Designing a binder for the Hcy-binding domain-containing protein of Lygus hesperus

The target here is the Hcy-binding domain-containing protein from the insect Lygus hesperus, and the binder is a small protein of 85 residues. The binder covers a surface built from several pieces of the target. At its center is a strand, Y168 to C172, bordered by a mostly nonpolar helical face with I180, I183 and L187. To one side lies another helix with R28, A31, L32 and S35, followed by a stretch through V37, R38 and L39. Nearby are C41, E43, W67 and Y131. The surface is therefore largely greasy, with scattered charges. Every structure and every outcome described below was computed by a model; none was measured in a laboratory.

Target sequence: MRGDGSEYSGKYWNDLTSQEYMCLHRHRVEALVNSGVRLLCFETIPCSSEALALLDLLKQYPNVQAWLSFSCRNDHQISNGEIFAEVAAQCWKKGKDQLVAIGVNCMDPYWVSTLFKDLINLDSTVPFVAYPNSGERYDTVIKEWVQGENKKVIADYVQEWLEMGIAYVGGCCRNSSKEIKDIGAVLNKWKKVDRI

Starting binder sequence: RRVKLVFSSEGEFDSLAEIEADGEESLRALVPDVTVRPVNSQLTPEDLPGARFSVVAMQLPDGELQAVFVNRRTGRALVLEGRRP

Predicted structure:
């Protein structure tokens, strides 16, 4: 499940009950399940109350798997200010029968290692997913995406995340085919080592 | 132990052919030589052209692949499946 960007409003996050969140998402979830989606991606979630409501909704489709990924404001907190590791551990306990992973998406890749480490410290059994922003920026002069000044791209972090035990990795918002290829190359090397 | 790939993005497309081509390219970037087919499409001509889509391409737990395109205005979707040879 993907929000439409209006979910980043503080008013939106604080004003809804569990039933209101479920009603907001029910039609889209039903349509996606009926279209043949086998894994629902509840991504860019800004608060625990929405995440918990989505897990309740997911229980109404017991044969459907999903993941949960949160939007974050820094390397410790999801967008509404709650502590990521605490929210993720809580959601895992509630939804692990149907969740394949919990994690983060669409933020600075620099934050991922700390977010992941904090979760490991609370519950190392949670399968982690991360697909942050590419770390590239748009250059208005040449009208192309270029590497951001003094920042690594996602592929530069992937080895570290693999060593920490990440389950799903990728990119969000603006991915180039070069970045997808670079991430894949790191994974291919990792898979060969693991198969020996 | 085995790490799986996911890519989430947005796109604008003028035709079903462009969506299918983008989905095939995205799935083949995840796994070369994948066979791609649509599973189901709820899209109608009113969903195109120039509409913005939310796009997620991913490896599934069983090793197969999906790309899901959702029209951000209408909520209608197209799903492509990828099967390994």
């Amino acid at each position: 499940m993907r929000g439409d960007g209006s979910e980043y409003s503080g008013k939106y996050w604080n004003d809804l009950t569990s039933q209101e969140y479920m009603c907001l998402h029910r039609h889209r979830v039903e349509a996606l399940v009926n279209s043949g989606v086998r894994l629902l991606c509840f991504e860019t979630i800004p608060c625990s109350s929405e995440a918990l409501a989505l897990l309740d909704l997911l229980k109404q489709y017991p044969n459907v798997q999903a993941w949960l990924s949160f939007s974050c404001r820094n390397d410790h907190q999801i967008s509404n200010g709650e502590i990521f590791a605490e929210v993720a551990a809580q959601c895992w306990k509630k939804g692990k029968d149907q969740l394949v992973a919990i994690g983060v998406n669409c933020m600075d890749p620099y934050w991922v290692s700390t977010l992941f480490k904090d979760l490991i410290n609370l519950d190392s059994t949670v399968p982690f997913v991360a697909y942050p922003n590419s770390g590239e920026r748009y250059d208005t002069v040449i009208k192309e995406w270029v590497q951001g000044e003094n920042k690594k791209v996602i592929a530069d972090y992937v080895q570290e995340w693999l060593e920490m035990g990440i389950a799903y990795v990728g990119g969000c918002c603006r991915n180039s085919s070069k970045e997808i290829k670079d991430i894949g190359a790191v994974l291919n090397k990792w898979k060969k080592v693991d198969r020996i | 132990r085995r790490v799986k790939l996911v890519f989430s993005s947005e796109g604008e497309f003028d035709s079903l052919a462009e969506i299918e081509a983008d989905g095939e390219e995205s799935l083949r970037a995840l796994v070369p030589d994948v066979t791609v087919r649509p599973v189901n499409s709820q899209l109608t001509p009113e969903d195109l052209p120039g509409a913005r889509f939310s796009v997620v391409a991913m490896q599934l737990p069983d090793g197969e692949l999906q790309a899901v395109f959702v029209n951000r205005r209408t909520g209608r979707a197209l799903v492509l499946e990828g099967r390994r040879p």

In the starting design, the binder's first strand ran beside the target strand. The backbones of K4, V6 and S8 bonded to the backbones of A167, V169, G171 and C173, while V3, L5, V6 and F7 placed nonpolar side chains against the target. The binder's other strands met the target around S35 to C41, where D62 and E81 formed salt bridges with R38. This was the first template, and each design below was compared with the best one so far.

The first design carried a single replacement, S to M at position 9, near the end of the binder's first strand. In the template, S9 made only slight contact with the target's C173. The design came out ahead in the prediction and became the new template. M9 still touched C173 only lightly, and the one clear gain was elsewhere, a hydrogen bond from the binder's Q42 to the target's S35. The contacts do little to explain the improvement.

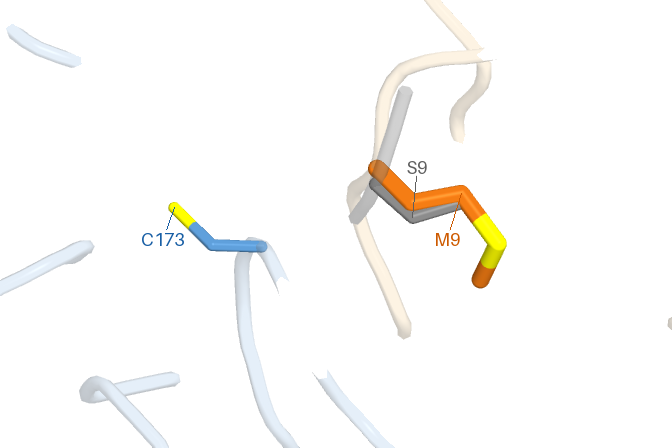
S to M at position 9, with the old side chain in gray, the new one in orange and the target's C173 in blue. Throughout, dashed lines are the polar contacts of just the one model drawn; the text follows the consensus of the predictions, so the two can differ.

The next design combined L to S at position 5 with Q to N at position 66. L5 had rested against the target's L187 from the first strand. Q66, on the fourth strand, had packed against V37, and its side chain had bonded to the backbone of R38 and L39. Predicted affinity fell, so the template stayed as it was. S5 made only light contact with V169 and L187, and N66 kept just a slight touch on R38. The binder's M58, L60 and P61 also lost contacts, with W67, R38 and L39 in turn. Both new side chains are shorter, which probably left them short of their old partners, but the pair cannot be separated.

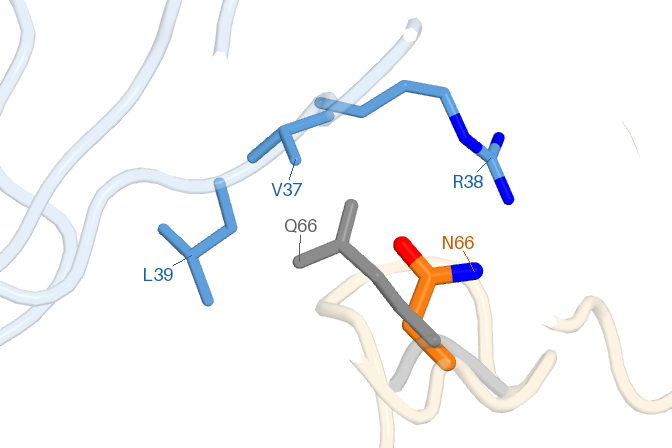
Q to N at position 66, with the target's V37, R38 and L39.

Then came K to E at position 4 together with Q to S at position 42. K4 packed against the target's Y168 while its backbone paired with A167 and V169. Q42, in a loop, packed on A31, and its side chain bonded to the backbone of A31 and to S35. This design came out behind, and the template was kept. E4 held the same contacts as K4, whereas S42 kept only the bond to S35. P61 lost its contact with L39, and the backbone of V3 gained a bond to K191. Serine's shorter side chain may explain the lost contact with A31, though the reversed charge at position 4 could also have mattered.

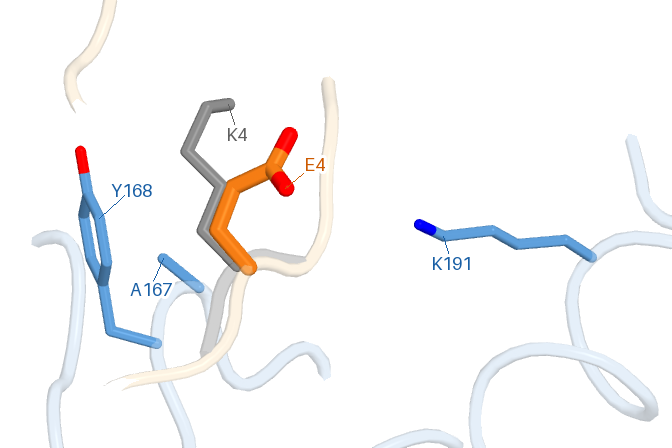
K to E at position 4, with the target's A167, Y168 and K191.

A single replacement followed, R to Y at position 72, in a loop where the arginine had no steady contact with the target. Predicted affinity fell, and the template did not change. Y72 found no steady contact either, and the only recorded loss was the packing of Q42 on A31. The contacts offer no convincing reason for the drop.

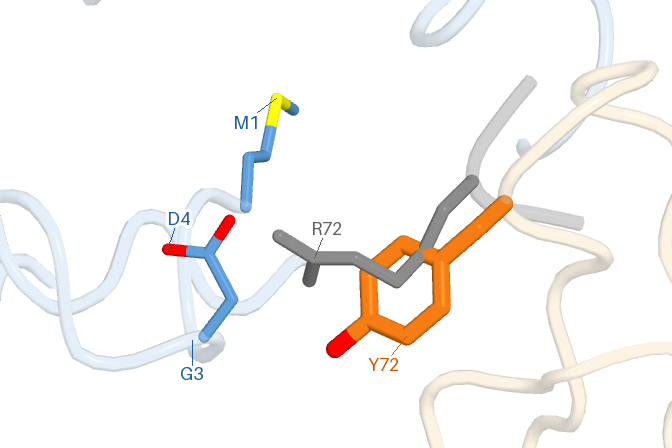
R to Y at position 72, with the target's M1, G3 and D4.

The following design paired N to V at position 40 with P to N at position 61. N40, on the second strand, packed on the target's S35 and used its side chain to bond to the backbone of N34. P61, in a loop, packed on L39. The result was far behind the template, which carried on unchanged. V40 still packed on S35 but lost the hydrogen bond, and N61 had no steady contact. Q42 came away from A31, L60 came away from R38, and the salt bridge between the binder's D62 and the target's R38 was gone. Losses this widespread fit a large fall, but they cannot be assigned to either replacement.

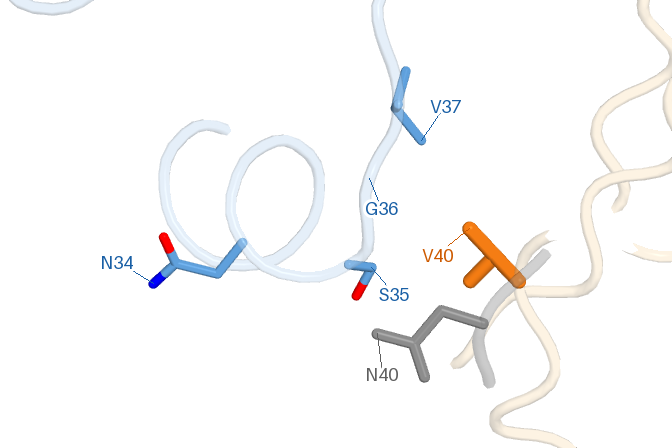
N to V at position 40, with the target's N34, S35, G36 and V37.

Position 3 was tested alone, with V to L. V3 sits in the loop just before the first strand, where it packed against the target's L162, I166 and L187. The prediction placed this design far behind, and the template stood. The model could not settle on a reliable placement for the binder, so no new contacts can be read. Leucine is as nonpolar as valine but larger, so the likeliest problem is a lack of room.

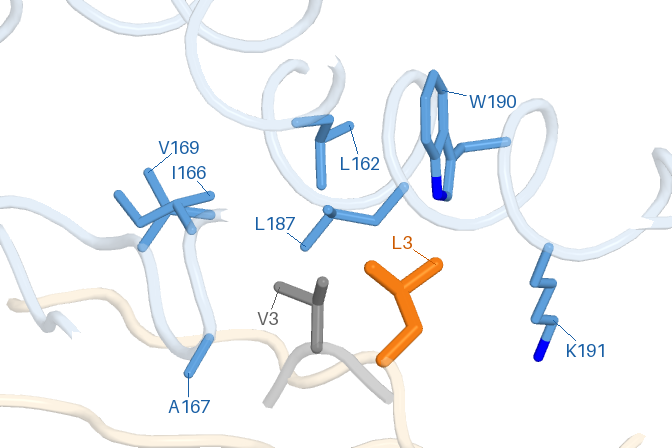
V to L at position 3, with the target's L162, I166, A167, V169, L187, W190 and K191.

Two replacements came next, P to N at position 61 and A to L at position 77. P61 packed on the target's L39, while A77, on the fifth strand, lay lightly against L32 and S35. This design also fell far behind, and the template was retained. Once more the predicted placement was too uncertain to read contacts from. Polar asparagine is a poor match for L39, but the larger leucine may equally have been at fault.

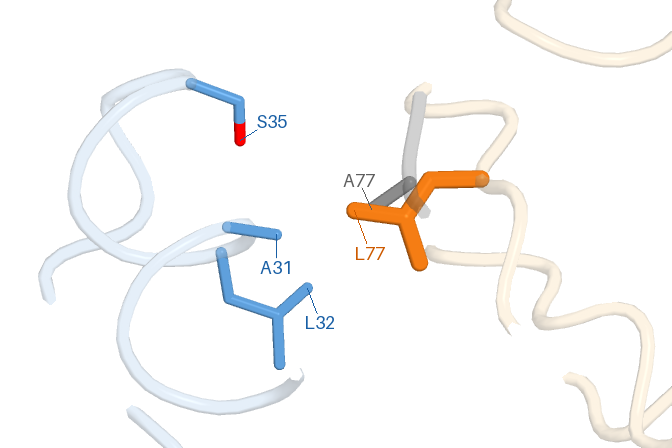
A to L at position 77, with the target's A31, L32 and S35.

Three replacements were then made together: F to Q at position 7, Q to E at position 59 and G to D at position 75. F7, on the first strand, packed against G170, G171, N175, I180 and I183 of the target. Q59 only grazed Y168, and G75 only grazed A31. The design came out ahead and became the template. Q7 kept contact with I180 alone, and E59 still only grazed Y168, but D75 packed on R28 and formed a salt bridge with it. L5 also gained contact with I183, and S8 with C172. The new pairing of opposite charges is a plausible source of the gain, though the three replacements were never tested apart.

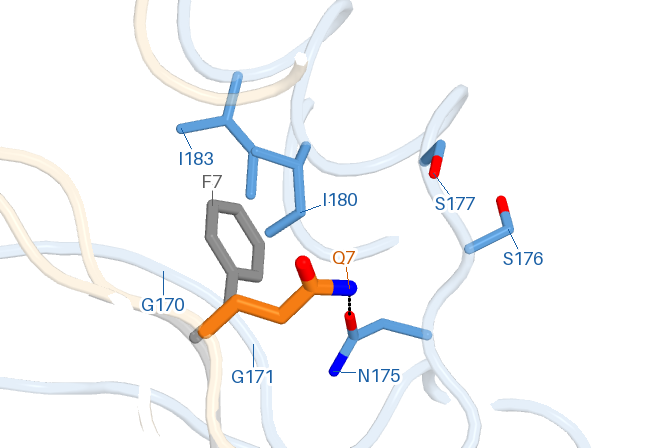
F to Q at position 7, with the target's G170, G171, N175, S176, S177, I180 and I183.

The first strand was changed again, with L to E at position 5 and S to L at position 8. L5 now packed on I183 and L187. S8 bonded to the target's E43, packed on Y131 and C172, and paired through its backbone with G171 and C173. Predicted affinity fell, leaving the template in place. E5 touched only L187. L8 kept its packing and backbone pairing but lost the bond to E43. A salt bridge from E59 to K191 appeared, L60 reached L39, and Q66 bonded to the backbone of G36. Against that, V6 lost Y131, Q7 lost I180, and N40 lost its bond to the backbone of N34. A charged side chain among nonpolar residues at position 5 probably did not help, though the change at position 8 may share the blame.

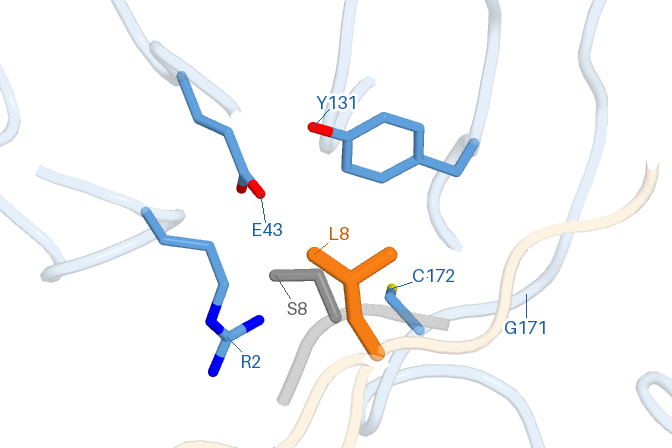
S to L at position 8, with the target's R2, E43, Y131, G171 and C172.

Another pair followed, V to I at position 56 and A to P at position 77. V56, on the third strand, lightly touched the target's C41 and E43, and A77 lightly touched L32 and S35. This design came out ahead and became the template. I56 packed on C41, and P77 packed on A31 and L32. L60 gained contact with L39, and Q66 a bond to the backbone of G36. Some contacts were given up: N40 with the backbone of N34, M58 with W67, and the packing of P61 on L39. Both new side chains are larger and nonpolar, which may suit these greasy spots, but neither can be credited alone.

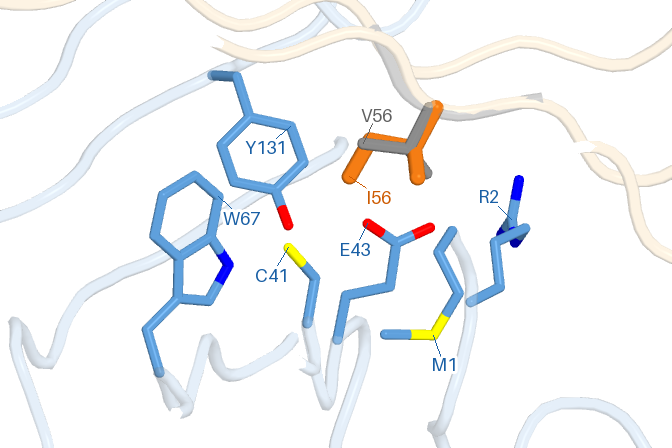
V to I at position 56, with the target's M1, R2, C41, E43, W67 and Y131.

Position 40 was then changed by itself, N to S. In the current template, N40 packed on S35 and its side chain bonded to that residue's backbone. Predicted affinity was essentially unchanged, and the template was kept. S40 made the same contacts, and the binder's R84 no longer sat close to the like-charged K191. Serine is also small and polar, which fits the even result.

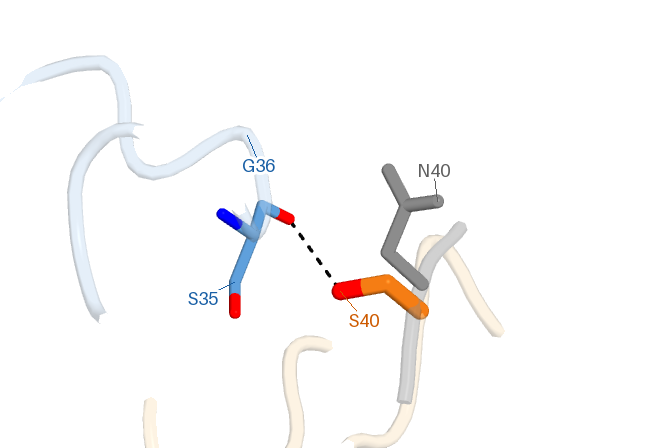
N to S at position 40, with the target's S35 and G36.

Leucine was introduced at two places at once, P to L at position 61 and P to L at position 77. P61 now made only light contact with L39, Q65, V100 and Y168, while P77 packed on A31 and L32. The design came out far behind, and the template remained. L61 kept light contact with all but L39, and L77 even added S35 to its partners. The losses lay elsewhere: Q42 lost its bonds to S35 and to the backbone of A31, and Q66 its bond to the backbone of G36. The loss of those polar contacts may have contributed, but the local packing does not explain the fall.

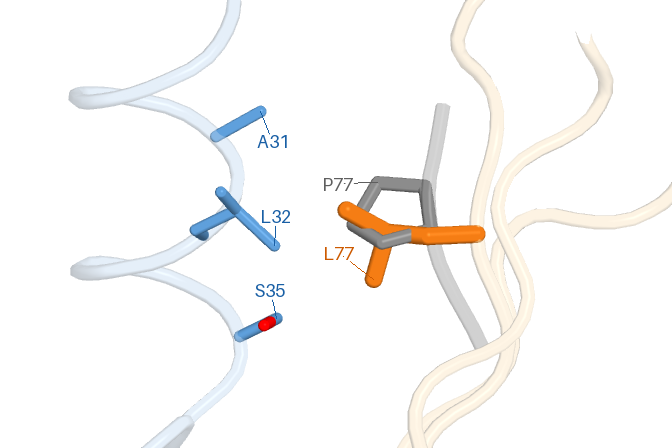
P to L at position 77, with the target's A31, L32 and S35.

The next design joined K to R at position 4 with M to A at position 58. K4 had its usual packing on Y168 and backbone pairing with A167 and V169. M58, on the third strand, packed on L39 and C41. Predicted affinity fell, and the template held. R4 reproduced every contact of K4, but A58 was left with a slight touch on W67. Q42 gained packing on A31, and Q66 exchanged its bond to the backbone of G36 for one to the backbone of L39. Alanine is probably too small to cover what methionine had covered.

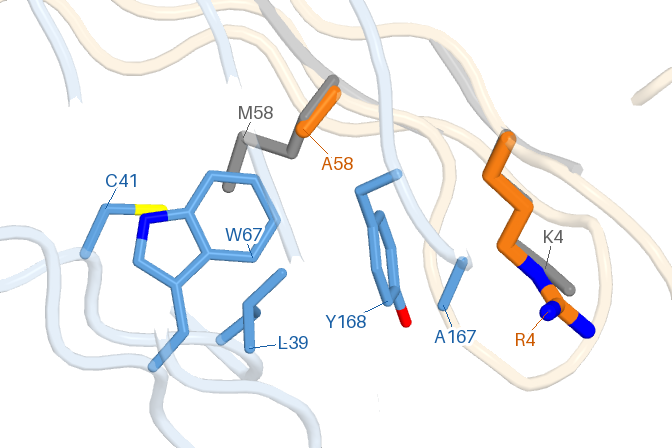
K to R at position 4 and M to A at position 58, with the target's L39, C41, W67, A167 and Y168.

K to R at position 4 appeared again, now with N to A at position 40 and S to K at position 54. The contacts of K4 and N40 were as before, and S54, on the third strand, packed on the target's R2. This design scored about level with the template, which was not replaced. R4 again matched K4. A40 still packed on S35 but lost its hydrogen bond, while K54 left R2 and formed a salt bridge with E43. Q42 gained contact with A31, and R84 moved away from K191. Small gains and losses may have canceled out.

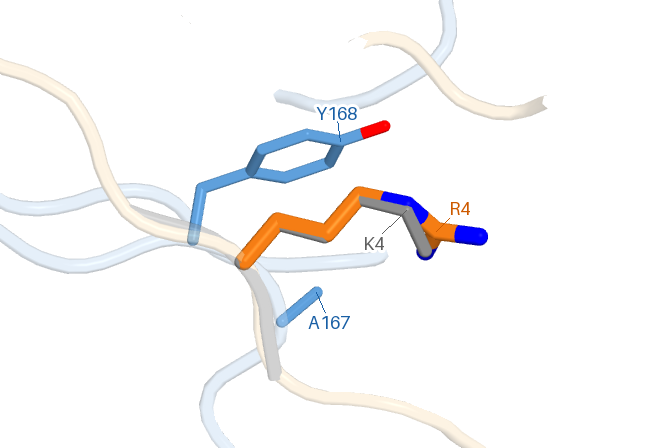
K to R at position 4, with the target's A167 and Y168.

Three positions changed in the following design: Q to E at 7, L to Y at 60 and P to R at 77. Q7 packed on I180, L60 on R38 and L39, and P77 on A31 and L32. The outcome was far behind, so the template was unchanged. E7 kept I180, Y60 kept only L39, and R77 touched A31, L32 and S35. L5 gained G184 and M58 gained W67, but S8 lost C172, Q42 lost its bond to S35, and Q66 its bond to the backbone of G36. Placing a charged arginine against A31 and L32 is one likely cost, though the other two replacements cannot be cleared.

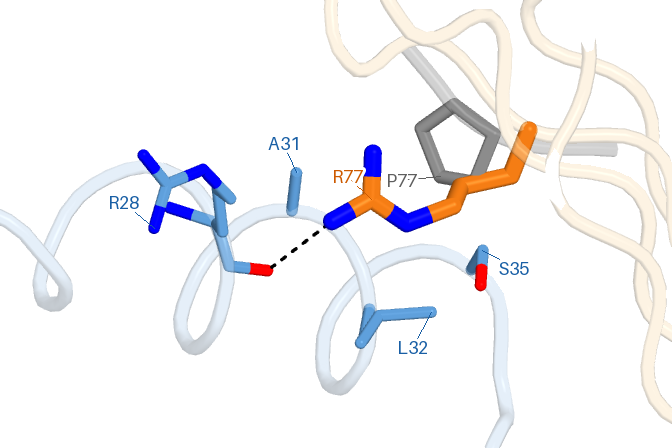
P to R at position 77, with the target's R28, A31, L32 and S35.

N to A at position 40 was also tried alone, removing a side chain that packed on S35 and bonded to its backbone. The prediction came out even, and the template stayed. A40 kept the packing without the bond, Q42 gained contact with A31, and R84 was no longer near K191. Alanine's side chain cannot form a hydrogen bond, so that bond seems to have added little to predicted affinity.

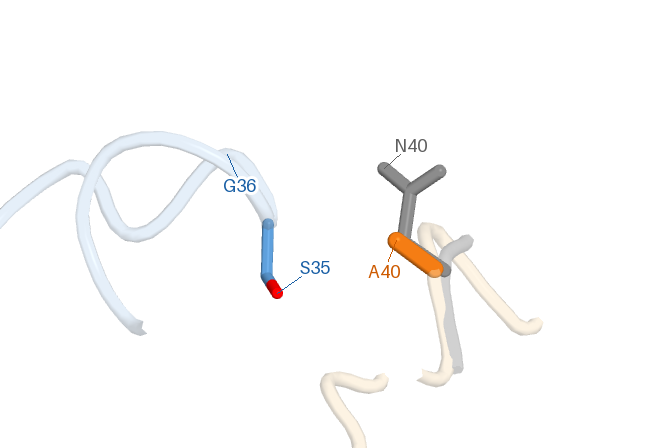
N to A at position 40, with the target's S35 and G36.

One more design combined L to M at position 5, F to I at position 13 and P to Y at position 61. L5 packed on V169, I183 and L187, F13 had no steady contact, and P61 made only light contacts. It came out far behind the template. The model gave no dependable placement, so the contacts cannot show which replacement did the harm.

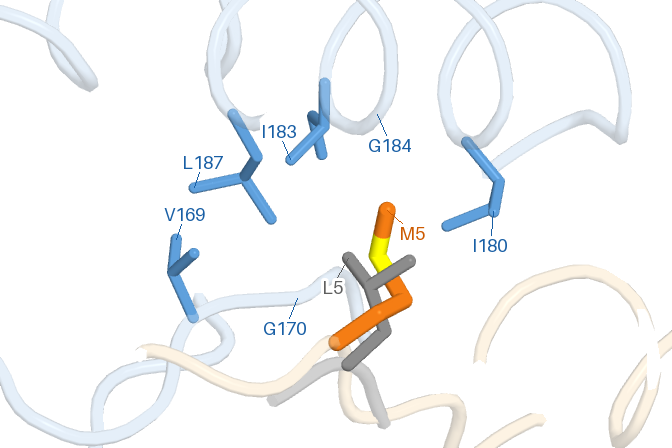
L to M at position 5, with the target's V169, G170, I180, I183, G184 and L187.

The best design overall was therefore the template that gained I56 and P77. It also carried M9, Q7, E59 and D75 from earlier steps, and its predicted affinity was far above that of the starting design.

Best binder sequence: RRVKLVQSMEGEFDSLAEIEADGEESLRALVPDVTVRPVNSQLTPEDLPGARFSVIAMELPDGELQAVFVNRRTDRPLVLEGRRP

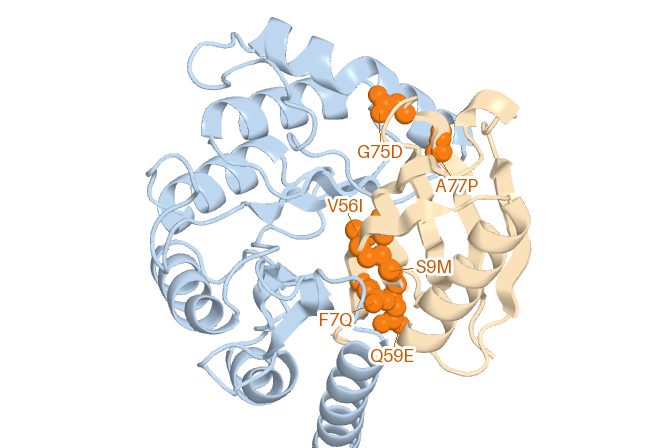
The whole complex of the best design, with the target in pale blue, the binder in pale orange and the side chains that differ from the start as orange spheres.

Taken together, the predictions favor a binder whose first strand pairs, backbone to backbone, with the target from A167 to C173. Around that strand, position 3 wants a nonpolar side chain no larger than valine, since leucine alone brought a large predicted loss. Position 5 appears to want leucine against I183 and L187; serine, glutamate and methionine all came out behind there, though always with other changes. Position 8 suits serine, which can bond to E43. Position 4 tolerates lysine or arginine, while glutamate remains doubtful.

On the other strands, nonpolar side chains are favored at 56 and 58, facing C41 and L39, and alanine at 58 looks too small. Near A31 and L32, proline at 77 belongs to the best design, while leucine and arginine there appeared only in designs that fell far behind. Proline at 61 is best left alone, since every design that changed it did poorly, although never by that change alone. Glutamine at 42 and 66 supplies polar contacts around A31 to L39 that are worth keeping. Acidic side chains suit the target's arginines, with D75 beside R28 and D62 and E64 beside R38. Position 40 is forgiving, as serine and alanine each came out level with asparagine. The main things to avoid are charged or shortened side chains where the target is greasy, extra bulk at position 3, and the assumption that a residue without contacts is free to change, since replacing R72 still lowered predicted affinity.